The target is a HigB family toxin from a type II toxin-antitoxin system of Pseudanabaena, possibly a single domain of it. Its site spans a set of strands, their adjoining loops and a helical stretch near the C-terminus, and the binder is a 113-residue nanobody. All structures and outcomes here are a model's predictions, plausible but untested by experiment.

Target sequence: MNIIFSRKLENFYANHPKSKNLLRSWSKRIQNISPKHFVELREFFQQADQVGELTVFNIGSNYRLIAQIDYESQKIIIREVLPHKEYERSKWKKQ

Starting nanobody: EVQLVESGGGVVQPGGSLRLSCVASRIFVRLLLVAWYRQTPGNQRDWLATIIGTGSTYYADSVKGRFTVSRDNAKNTVYLQMNSLRPEDTALYYCRDVIRYYWGQGTLVTVSS

In silico complex, binder last:
């Protein structure tokens, strides 16, 4: 599939260096597959979750990637990359 | 742990409006991806709307133009504004943290004359 807004990945791992290899591995895998629908996508990403028009990917144990997938055009639009809740709970306690 | 609490449900007449609230605790709401769902007895939960960290919003076709999701970071709250309500909108409404898989307890909306 063709990745749209791939610069969002680069911006994220510039600030989260431990995610770099995980996101690059995710990108390479996405580019080498052509799933026709979500069920086929889950054959490659068994933990992927569908929430309406959005797909949530696990990026290792510590990160999540939010995408919108157009299966007909084989485009995957990066919407957001986020750290997992456990990391954010530490920030909450400090404030 | 992280908790989500829905409120604002009630009884309204057809054509009426209601605003539901989803209050987050122990995490800043701007760090959540909040999705609204509703459920009728004997059915699965239906997705309605999502707001992501950047503030972008997404809607099911069945509610586009009638429902609006928004976020107030100062109150640590996500809202679902429901307009032009119909009897088929009668359901138990839930907010969900998509990233961390937390659900609220639900708030009941009844649309009847």

Numbering runs sequentially along each chain and follows no antibody scheme. At the start, the binder's CDR1 meets the target's helical residues Glu88 and Trp92 and reaches Ile66 and Leu82 on the strands. CDR2 hydrogen-bonds to the target's Arg79 and Glu80, while CDR3 contacts its Asp49, Val51, Arg64, Leu82 and Lys85. Each trial modifies the working design, the best so far, and is compared with it.

## Trial 1: position 54

Thr54Ser, in CDR2, leaves predicted binding about the same and is not kept. Serine preserves the backbone hydrogen bond to the target's Glu80 but gives up threonine's packing there, so the extra methyl group seems dispensable.

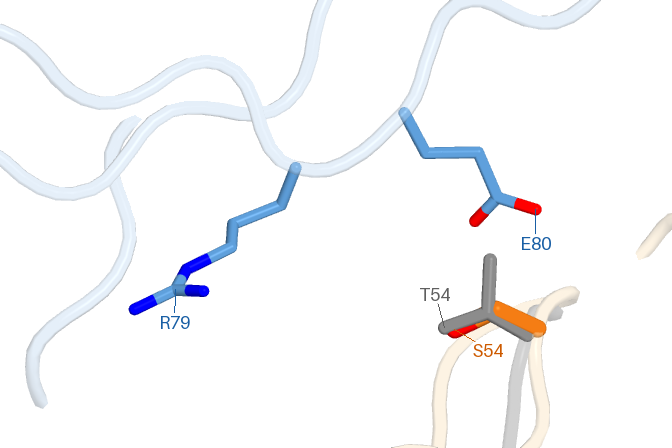
Thr54Ser near the target's Arg79 and Glu80, with the old side chain in gray, the new one in orange and target residues in blue. Here and below, any dashes link polar atoms that lie close in one sampled model; the discussion ignores those that don't recur across predictions.

## Trial 2: positions 27 and 33

Ile27Thr/Leu33Arg, in CDR1, is predicted to destabilize the complex greatly and is dropped. Ile27 lies against the target's Glu88, and Leu33 against its Ile66 and Leu82, but the variant cannot be placed reliably. A charged arginine on that hydrophobic patch is a plausible cause, though the two substitutions are not separated.

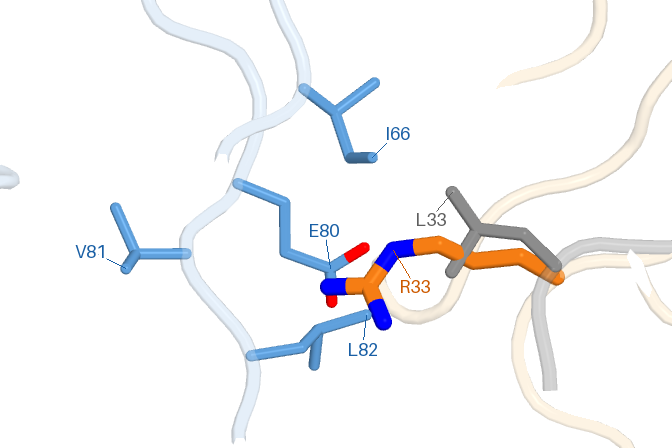
Leu33Arg, overlaid on the earlier design's pose, with the target's Ile66, Glu80, Val81 and Leu82.

## Trial 3: positions 26 and 28

With Arg26Thr/Phe28Leu in CDR1, the nanobody ranks about level, and the working design stands. Arg26 only grazes the target's Arg89 and Trp92, and threonine makes no lasting contact. Phe28 rests on the target's Trp92 and Gln95, whereas leucine just brushes Tyr87 and Trp92. The loss may be small, or offset by the binder's Thr50 newly meeting the target's Leu54.

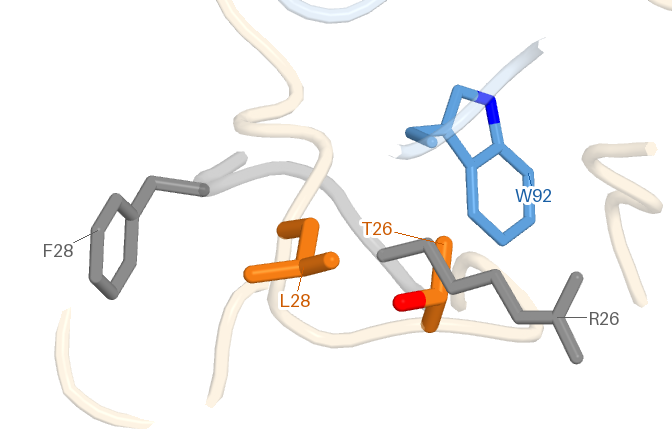
Arg26Thr/Phe28Leu by the target's Trp92, with the old binder overlaid on the new pose.

## Trial 4: position 26

Arg26His makes no real difference to predicted affinity and is set aside. Histidine, like arginine, only skims the target's Trp92, which suggests that this position is peripheral.

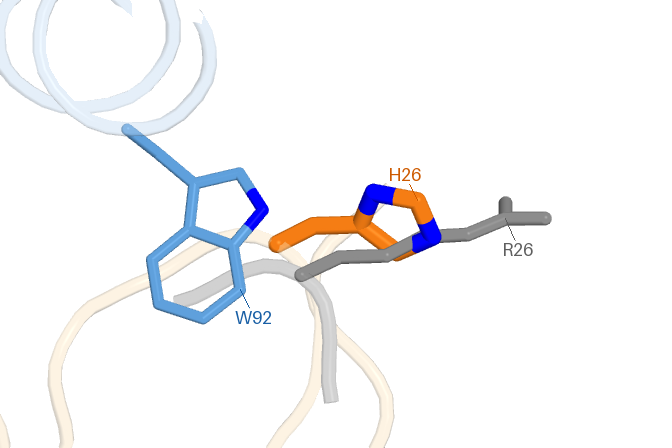
Arg26His beside the target's Trp92.

## Trial 5: position 28

Phe28Trp is about as likely to bind, by the model, and is not adopted. The larger ring adds the target's Lys91 to the existing contacts with Trp92 and Gln95, while the binder's Leu31 trades the target's Glu88 for Tyr87. More aromatic surface here brings no evident return.

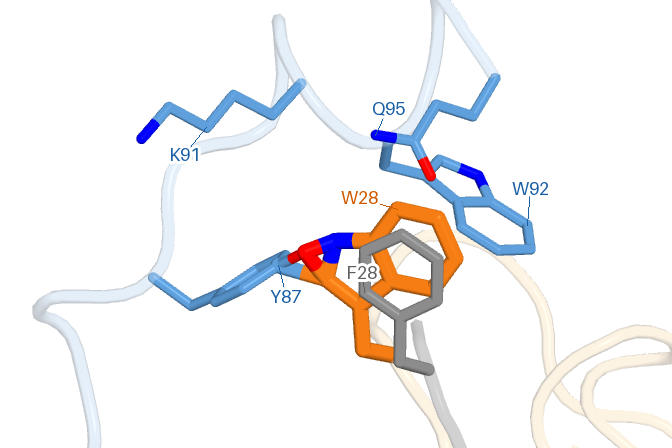
Phe28Trp with the target's Tyr87, Lys91, Trp92 and Gln95.

## Trial 6: position 53

Gly53Val, in CDR2, is predicted to stabilize the complex and enters the working design. Valine keeps the backbone hydrogen bond to the target's Glu80 and adds a side chain against Leu82, probably covering hydrophobic surface that glycine cannot reach. The binder's Thr54 gains another hydrogen bond to Glu80, although its Ile99 loses touch with Leu82.

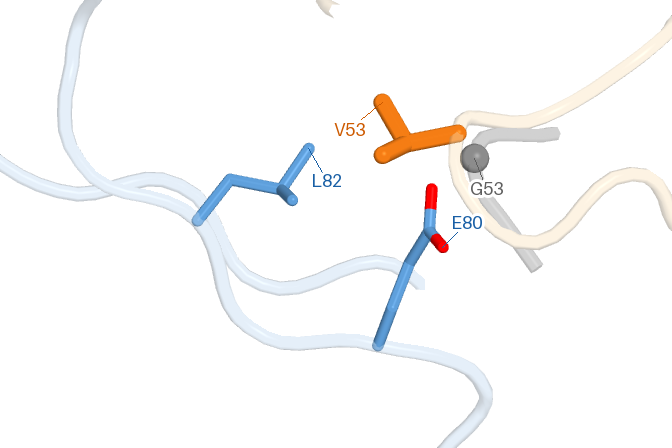
Gly53Val beside the target's Glu80 and Leu82.

## Trial 7: positions 31 and 54

Predicted affinity rises with Leu31Tyr/Thr54Ser, and both are carried forward. Leu31 by now makes only glancing contact with the target's Glu88, whereas tyrosine lies against Glu88 and Lys91, whose long side chains offer a ring some surface. Ser54 retains just the backbone hydrogen bond to the target's Glu80. Serine alone was neutral earlier, which points toward the tyrosine without proving it.

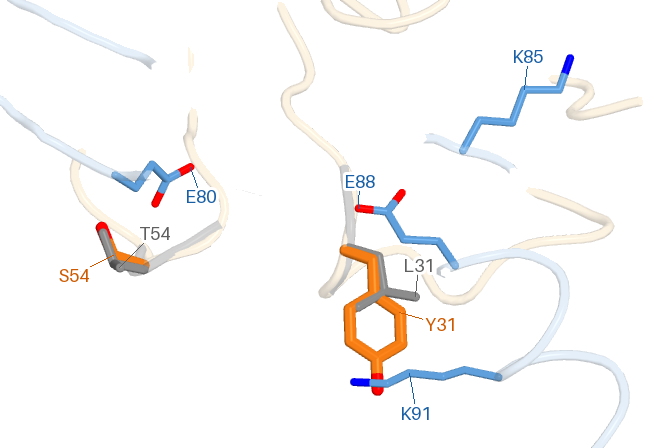
Leu31Tyr/Thr54Ser with the target's Glu80, Lys85, Glu88 and Lys91.

## Trial 8: positions 28 and 98

Phe28Asp/Val98Asn ranks far worse and is discarded. Aspartate still meets the target's Trp92 but loses Lys91 and Gln95, and in CDR3 asparagine takes over valine's contact with the target's Val51. These modest contact changes do not explain so large a drop. Placing a charge or a polar amide against nonpolar surface may be the cost.

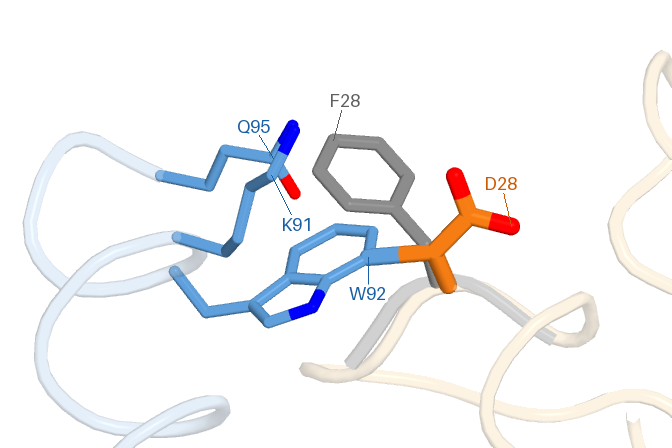
Phe28Asp with the target's Lys91, Trp92 and Gln95.

## Trial 9: positions 52 and 53

Predicted binding is much weaker for Ile52His/Val53His, so the working design is unchanged. Both original residues lean on the target's Glu80, and Val53 also covers Leu82. With the histidines, the model finds no dependable binding arrangement, perhaps because adjacent polar rings fit poorly where aliphatic side chains sat.

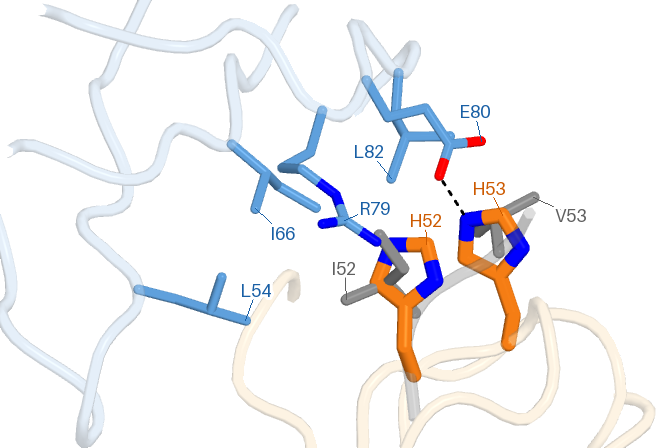
Ile52His/Val53His with the target's Leu54, Ile66, Arg79, Glu80 and Leu82.

## Trial 10: position 58

Tyr58Phe, in CDR2, leaves the ranking essentially unchanged and is not retained. The ring stays on the target's Leu54, while contact with Glu53 disappears. The hydroxyl appears to contribute little.

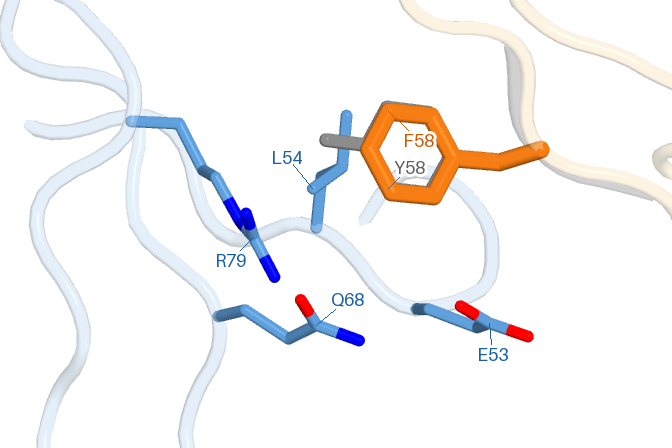
Tyr58Phe with the target's Glu53, Leu54, Gln68 and Arg79.

## Trial 11: positions 52 and 100

Ile52Asn/Arg100Gln is far less likely to bind, by the model, and is rejected. Ile52 sits against the target's Glu80, while Arg100 in CDR3 lies along Lys85 and forms a salt bridge with Glu88. The variant's pose is too uncertain to read. Either the polar residue at 52 or the lost charge at 100 could be responsible.

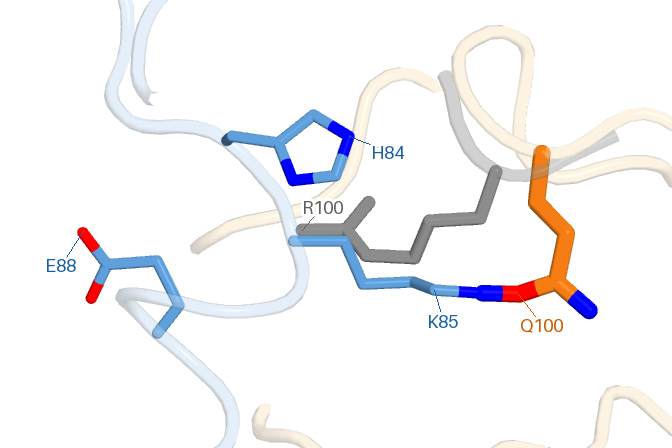
Arg100Gln with the target's His84, Lys85 and Glu88.

## Trial 12: positions 33, 58 and 100

Predicted affinity holds roughly steady with Leu33Val/Tyr58Phe/Arg100Ser, and none is kept. Valine maintains contact with the target's Ile66, and phenylalanine with Leu54. Ser100 loses both Lys85 and the Glu88 salt bridge. That bridge therefore looks dispensable, which shifts suspicion for the previous result toward Asn52.

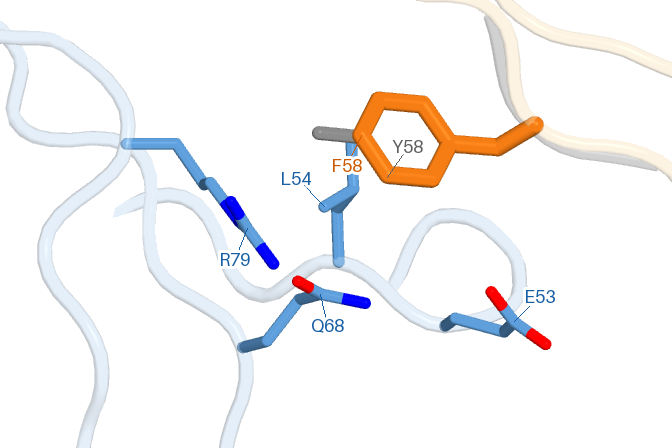
Tyr58Phe with the target's Glu53, Leu54, Gln68 and Arg79.

## Trial 13: positions 31, 53 and 58

Tyr31His/Val53Asn/Tyr58Ile sharply lowers predicted affinity and goes no further. The original residues touch separate parts of the target: Tyr31 at Glu88 and Lys91, Val53 at Glu80 and Leu82, and Tyr58 at Glu53 and Leu54. No trustworthy pose emerges, so the cause is unresolved, though this is again a variant with a polar residue at 53.

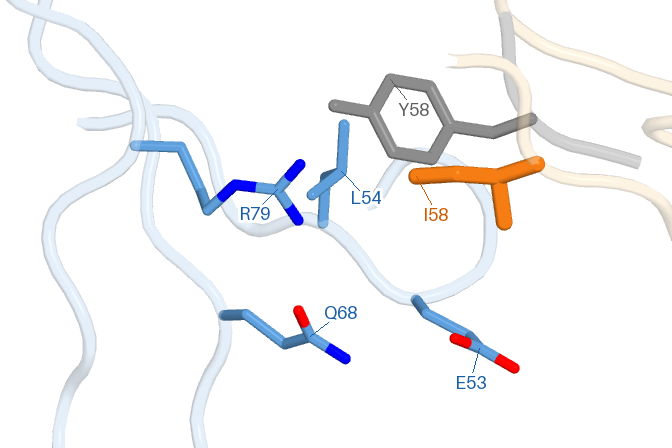
Tyr58Ile with the target's Glu53, Leu54, Gln68 and Arg79.

## Trial 14: positions 52 and 101

Ile52Leu/Tyr101Arg ranks better and becomes the working design. Leucine preserves the contact with the target's Glu80. In CDR3, Tyr101 hardly reaches the target's Gln47 and Asp49, but arginine hydrogen-bonds to the Gln47 backbone and to Asn58. A long hydrogen-bond donor seems well suited to this polar patch, although neither substitution is tried alone.

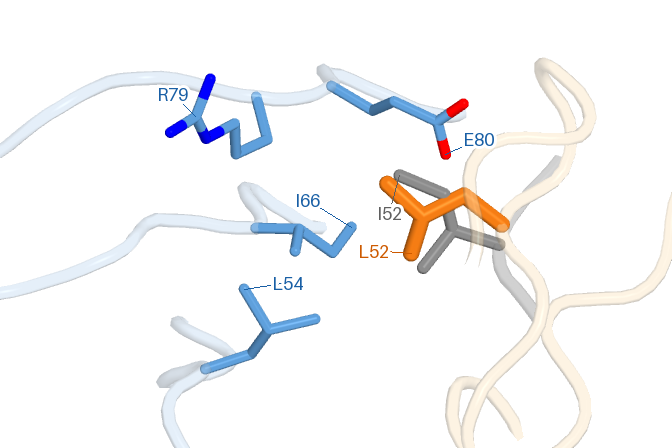
Ile52Leu with the target's Leu54, Ile66, Arg79 and Glu80.

## Trial 15: positions 54 and 59

Ser54Asn/Tyr59Arg, in CDR2, has no clear effect on predicted binding and is left out. Asparagine keeps the backbone hydrogen bond to the target's Glu80, exchanging serine's additional hydrogen bond for packing. Arg59 loses tyrosine's faint contact with the target's Glu53 and gains nothing stable.

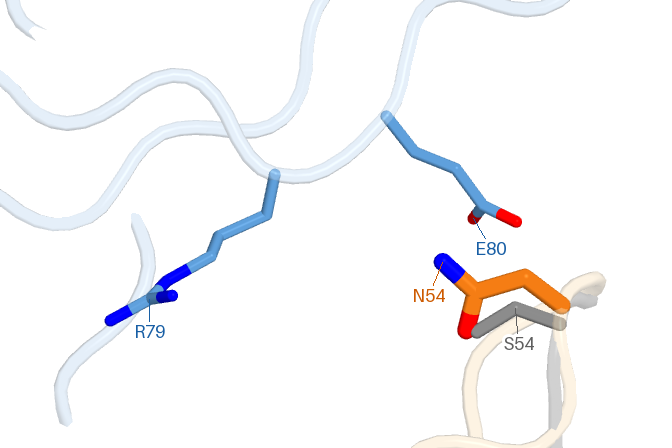
Ser54Asn near the target's Arg79 and Glu80.

## Trial 16: positions 28, 33 and 99

Predicted binding is stronger with Phe28Ser/Leu33Val/Ile99Leu, and all three are kept. Ser28 gives up the target's Gln95 and scarcely meets Trp92, while Val33 stays on Ile66. Leu99 retains the target's Arg64, Ile66 and Leu82 but not His84. Elsewhere, the binder's Tyr31 gains the target's Tyr87, and its Leu52 gains Ile66. Better overall seating may explain the gain, with no single substitution identifiable as its source.

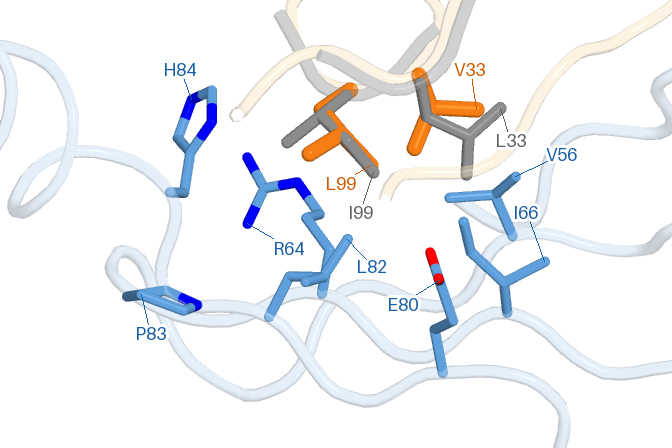
Leu33Val/Ile99Leu with the target's Val56, Arg64, Ile66, Glu80, Leu82, Pro83 and His84.

The best design overall carries Phe28Ser/Leu31Tyr/Leu33Val/Ile52Leu/Gly53Val/Thr54Ser/Ile99Leu/Tyr101Arg. It ranks far better than the start, and its interface is modelled with confidence.

Final nanobody: EVQLVESGGGVVQPGGSLRLSCVASRISVRYLVVAWYRQTPGNQRDWLATILVSGSTYYADSVKGRFTVSRDNAKNTVYLQMNSLRPEDTALYYCRDVLRRYWGQGTLVTVSS

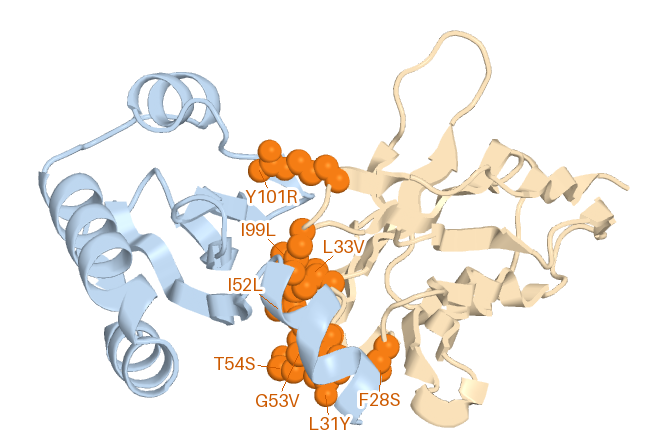
The whole final complex, with the target in pale blue, the binder in pale orange and side chains that differ from the start as orange spheres.

The predictions favor aliphatic side chains over the target's Ile66 and Leu82, supplied by the binder's Val33, Leu52, Val53 and Leu99. Valine in place of glycine at 53 is the only gain traced to one substitution. Beside this patch, binder positions 53 and 54 make backbone hydrogen bonds to the target's Glu80, and serine, threonine and asparagine all appear acceptable at 54.

Around that center, the favored binder has tyrosine at 31 against the target's Tyr87 and Lys91, an aromatic ring at 58 on Leu54, and Trp47 and Val98 on Val51. Its Arg96 and Arg101 both end up in salt bridges with the target's Asp49, with Arg101 also bonding to Gln47 and Asn58. Binder positions 26, 59 and 100 look tolerant, and 28 needs no aromatic ring.

The predictions argue against polar or charged residues at binder positions 33, 52 and 53, and against combining Asp28 with Asn98. Each of these warnings comes from variants with several substitutions, so the pattern is firmer than the case against any one residue.